Engineer: The target is a bacterial transcriptional regulator of the MarR family, with this sequence: MSGATNPPWLTAEQQRIWRSCLAGVARIDSHLNLALAEFGLDLNEYEILVTLSESDDHSLRMSDLAQRVYQSRSRLTHTAKRMEEQGLLRRERANDDRRGVVASLTDEGMALLVEAAPTHVRSVRDILIDVATPDDLRALGRVMGAVLEVAD

The starting design is a 77-residue minibinder: GREERRAYAEQLLDLAFGAVYQLEEGKASEGFLERAIRVHERYVPELRAAGDEETLREIEEGLATLREILRRVRAAR

How does it sit on the target?

Analyst: Every structure and binding outcome here is predicted by a model, and none is measured. The binder lays its first two helices against a helical stretch of the target. From helix 1, Tyr8 hydrogen-bonds to the backbone of target Val114 and rests against Val114 and Pro118. Binder Gln11 also touches Val114, Leu15 covers target Met110, Ala111 and Val114, and Gln22 hydrogen-bonds to target Asp107.

From helix 2, Phe32 lies against target Asp107 and Ala111, and Arg35 against target Ala111 and Leu112. Target Glu115 forms salt bridges with binder Arg35 and Arg38 and touches binder Val39.

Engineer: True or false: Leu15 to Phe with Arg35 to Asn would boost the binder's affinity.

Analyst: False; predicted affinity goes down. The mutant has no reliable pose. Phenylalanine may crowd the patch that leucine covers, and asparagine lacks the charge to pair with target Glu115, but either edit could be responsible.

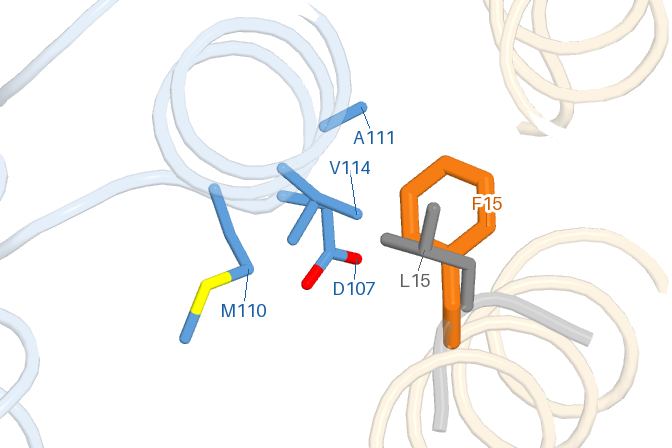
Leu15 to Phe, overlaid on the earlier design's pose, with the old side chain gray, the new one orange, and target Asp107, Met110, Ala111 and Val114 blue. Only one of the repeated predictions is pictured each time, with dashes for its possible hydrogen bonds; some don't hold up in repeat predictions, and the text doesn't count them.

Engineer: Tell me whether Arg38 to Val affects binding.

Analyst: It seems to: modelled binding weakens. Arginine pairs with target Glu115, and with valine the binder's placement becomes uncertain. A short, nonpolar side chain cannot form that salt bridge, which probably explains the drop.

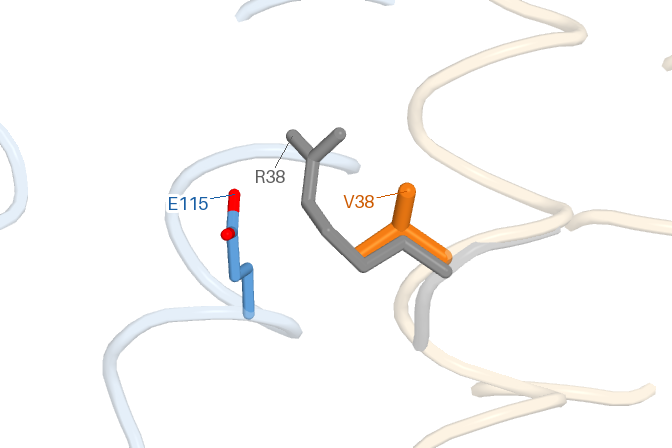
Arg38 to Val, with target Glu115.

Engineer: Quick sanity check on Val39 to His: gain, loss, or wash?

Analyst: A predicted loss. Valine rests against target Glu115, while the mutant settles into no dependable arrangement. A larger, more polar ring may fit that space poorly.

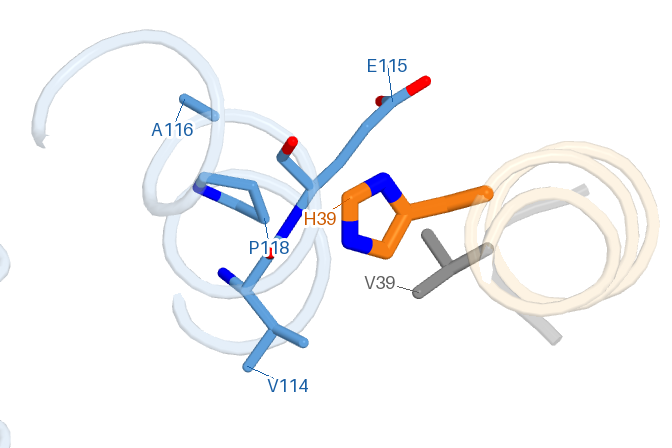
Val39 to His, overlaid on the earlier design's pose, with target Val114, Glu115, Ala116 and Pro118.

Engineer: True or false: Gly31 to Lys would raise affinity.

Analyst: True, computed affinity goes up. Glycine has no lasting contact with the target, whereas lysine reaches from helix 2 to lie against target Glu108. Its positive charge plausibly suits that acidic neighbour, and replacing glycine may steady the helix. This becomes the best design so far, on which the next edits are made.

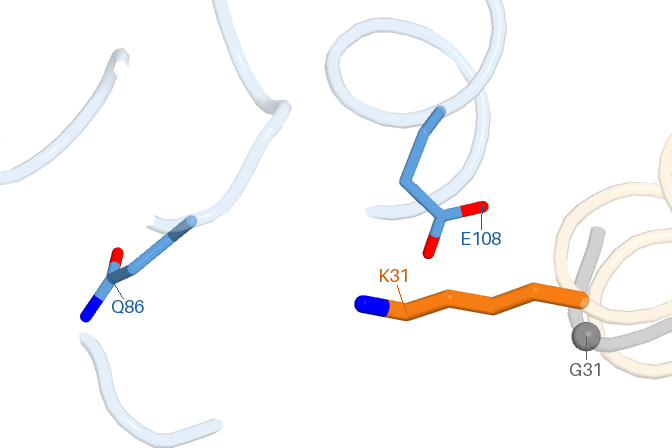
Gly31 to Lys, with target Gln86 and Glu108.

Engineer: Does Tyr8 to Trp affect binding?

Analyst: It seems to: predicted binding weakens sharply. The mutant cannot be placed with confidence. The bulkier indole probably cannot reproduce tyrosine's fit against target Val114 and Pro118 together with its backbone hydrogen bond.

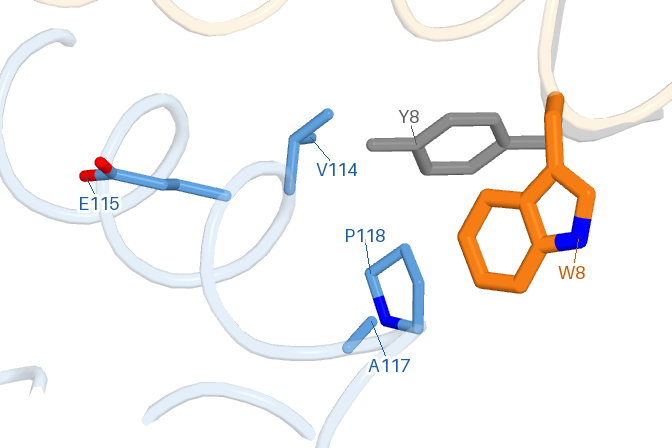
Tyr8 to Trp, with target Val114, Glu115, Ala117 and Pro118.

Engineer: Arg38 to Asn: gain, loss, or wash?

Analyst: A loss in the prediction. Asparagine still reaches target Glu115, but with a hydrogen bond in place of the salt bridge. Taken with the valine mutant, this suggests that positive charge matters here.

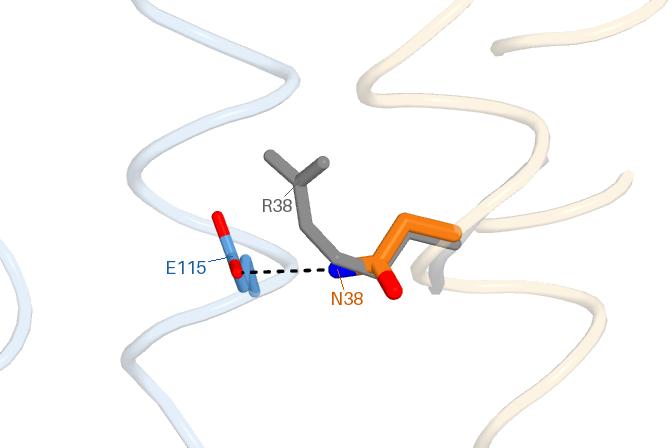
Arg38 to Asn, with target Glu115.

Engineer: True or false: Phe17 to Arg would strengthen binding.

Analyst: True, expected affinity rises, and Arg17 is carried forward. Neither residue at this helix 1 position stays in touch with the target, so the contacts don't explain the gain.

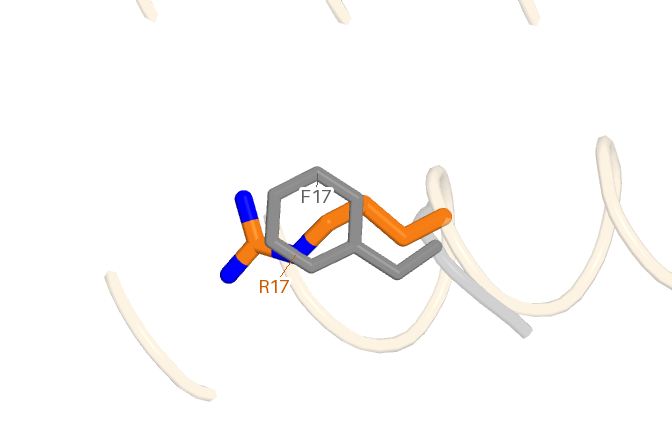
Phe17 to Arg, with no target residue near enough to draw.

Engineer: Tell me whether Gly18 to Ala changes binding.

Analyst: It seems to: modelled binding improves. Glycine makes no consistent contact, and alanine only grazes target Asp107. Alanine favors a helix more than glycine does, so a firmer helix 1 may matter more than that light touch. Ala18 stays.

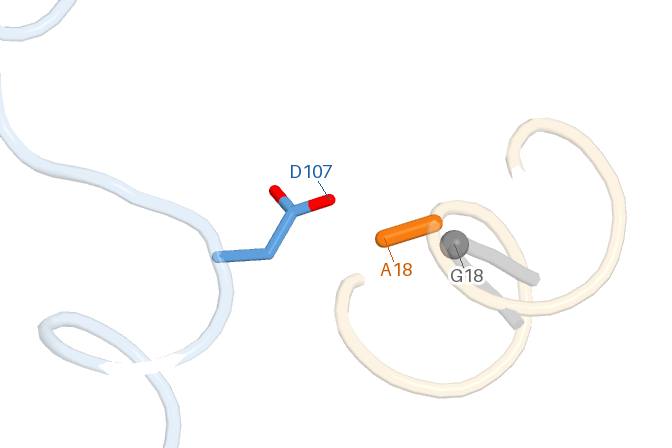
Gly18 to Ala, with target Asp107.

Engineer: Quick check on Val39 to Met: gain, loss, or wash?

Analyst: A large predicted loss. Methionine keeps the contact with target Glu115 and adds Val114, but binder Leu15 loses its packing against target Met110 and Val114. The longer side chain may push that hydrophobic patch apart. As with histidine, extra bulk seems unwelcome here.

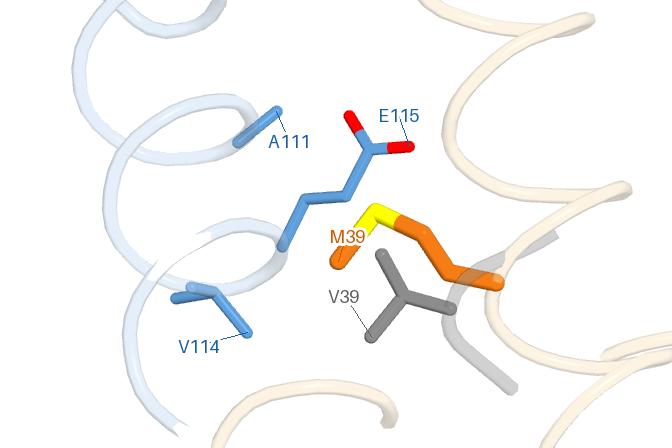
Val39 to Met, with target Ala111, Val114 and Glu115.

Engineer: True or false: Leu12 to Arg with Arg42 to Glu would boost affinity.

Analyst: False; computed affinity falls steeply. In the best design so far, Leu12 brushes target Val114 and Arg42 forms a salt bridge with target Glu115. The mutant has no trustworthy pose. Glu42 could repel that glutamate, and Arg12 would put charge beside a hydrophobic patch, but their effects can't be separated.

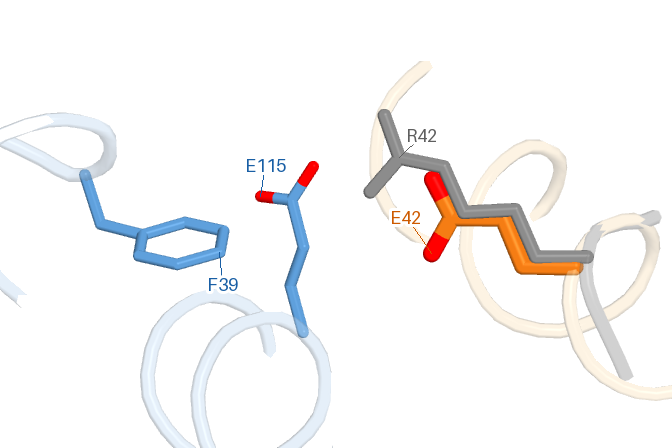
Arg42 to Glu, overlaid on the earlier design's pose, with target Phe39 and Glu115.

Engineer: Tell me whether Gln11 to Val with Lys31 to Asn affects binding.

Analyst: It seems to: predicted binding weakens. Val11 keeps glutamine's contact with target Val114 and adds Met110, while Asn31 only skims target Glu108, where lysine lies against it. Losing lysine's reach and charge may outweigh the added packing, though neither edit appears alone.

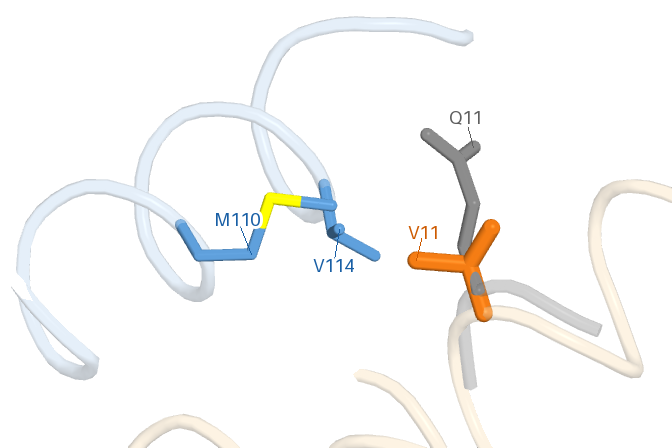
Gln11 to Val, with target Met110 and Val114.

Engineer: Gain, loss, or wash for Tyr8 to Phe?

Analyst: A modelled loss. The ring still sits against target Val114 and Pro118, but the hydrogen bond to the Val114 backbone is gone. Only the hydroxyl differs, so that bond probably contributes.

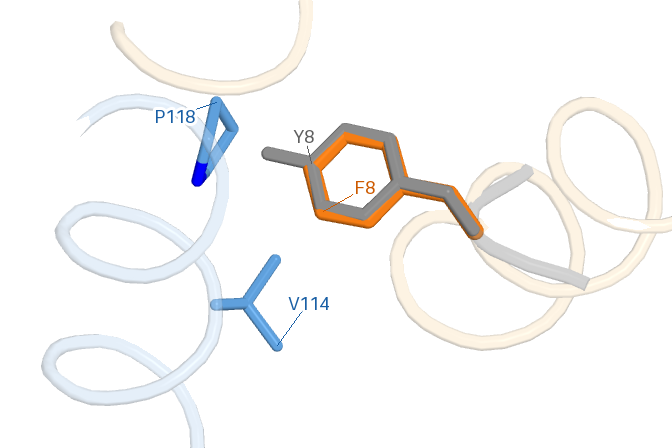
Tyr8 to Phe, with target Val114 and Pro118.

Engineer: True or false: Leu12 to Trp would raise affinity.

Analyst: False; expected affinity drops a long way. Leucine makes only glancing contact with target Val114, yet with tryptophan no clear binding pose emerges. There may be little room for a large side chain at this edge of the interface.

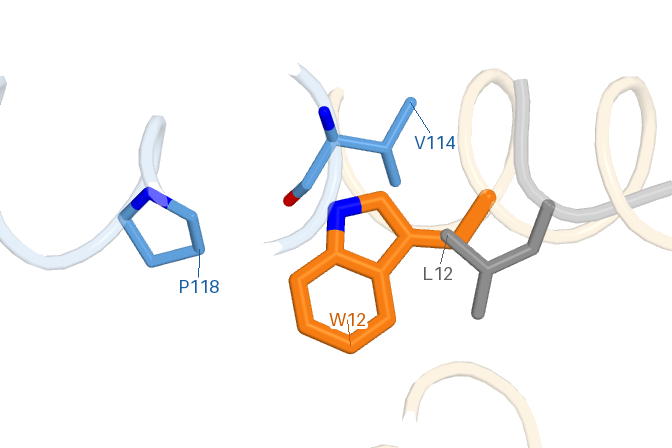
Leu12 to Trp, with target Val114 and Pro118.

Engineer: Does Tyr8 to Arg change how the binder binds?

Analyst: It seems to: computed binding is much weaker. Arginine keeps the hydrogen bond to the backbone of target Val114 and the contact with Pro118, but no longer packs against Val114. The hydrogen bond apparently isn't enough without a well-fitting ring.

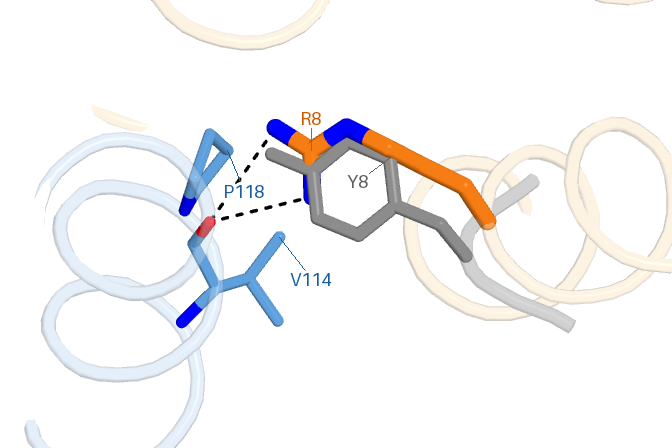
Tyr8 to Arg, with target Val114 and Pro118.

Engineer: Quick sanity check on Tyr8 to His: gain, loss, or wash?

Analyst: A predicted loss. Like phenylalanine, histidine stays against target Val114 and Pro118 but lacks the backbone hydrogen bond. Its ring can donate one, but probably doesn't reach as far as tyrosine's hydroxyl.

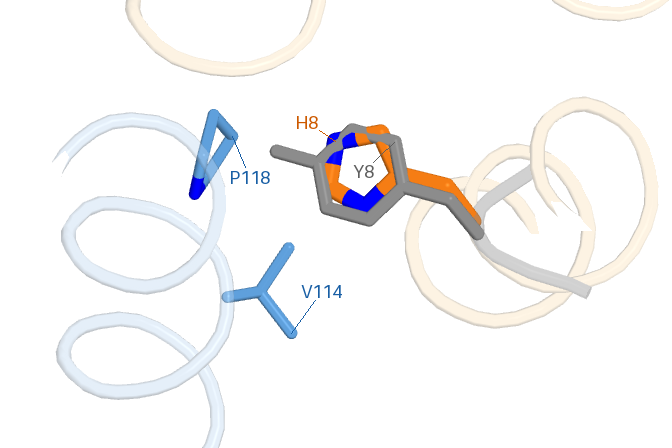
Tyr8 to His, with target Val114 and Pro118.

Engineer: True or false: Tyr21 to Arg with Leu23 to Tyr would boost affinity.

Analyst: True, modelled affinity goes up, and both edits are kept. Neither helix 1 position holds a contact with the target before or after, so the contacts offer no explanation, and neither edit can take the credit alone.

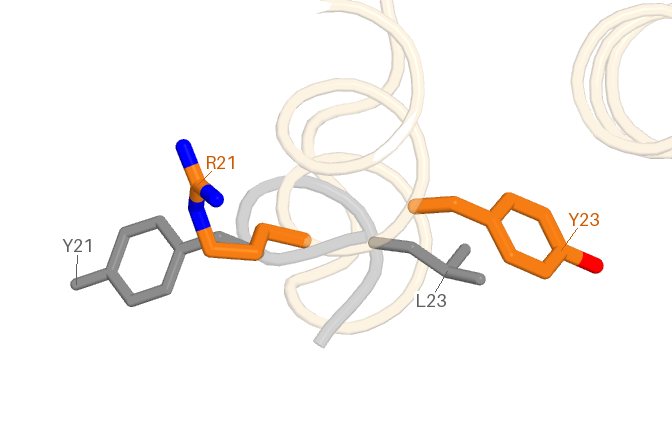
Tyr21 to Arg and Leu23 to Tyr, with no target residue near enough to draw.

Engineer: Which design is best overall?

Analyst: The one carrying Phe17 to Arg, Gly18 to Ala, Tyr21 to Arg, Leu23 to Tyr and Gly31 to Lys. It is predicted to bind far better than the start, with a confidently modelled interface. Its sequence is: GREERRAYAEQLLDLARAAVRQYEEGKASEKFLERAIRVHERYVPELRAAGDEETLREIEEGLATLREILRRVRAAR

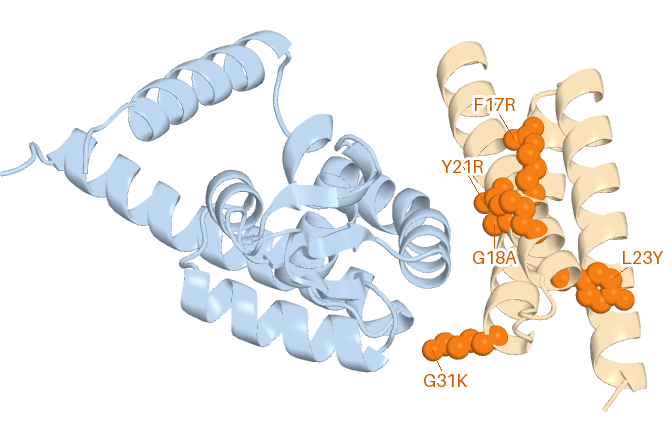
The whole final complex, with the target pale blue, the binder pale orange, and side chains that differ from the start as orange spheres.

Engineer: So what does this target want from a binder?

Analyst: The predictions favor a snug hydrophobic patch bordered by positive charge. On binder helix 1, they favor Tyr8, which supplies both a ring against target Val114 and Pro118 and a hydrogen bond to the backbone. Leu15 covers target Met110, Ala111 and Val114. Binder Gln11, Gln22 and Phe32 complete the footprint, though no mutant isolates their roles.

On helix 2, they favor long, basic side chains facing the target's glutamates. In the final design, Lys31 lies against Glu108, Arg35 bridges to Glu108 and Glu115, and Arg38 and Arg42 pair with Glu115, with the clearest evidence at positions 31 and 38. A compact valine suits position 39. Ala18, Arg17 and the pair of Arg21 and Tyr23 are favored too, despite little or no target contact.

The predictions argue against giving up either the ring or the hydroxyl of Tyr8, adding bulk at binder positions 12 or 39, and removing positive charge opposite target Glu115.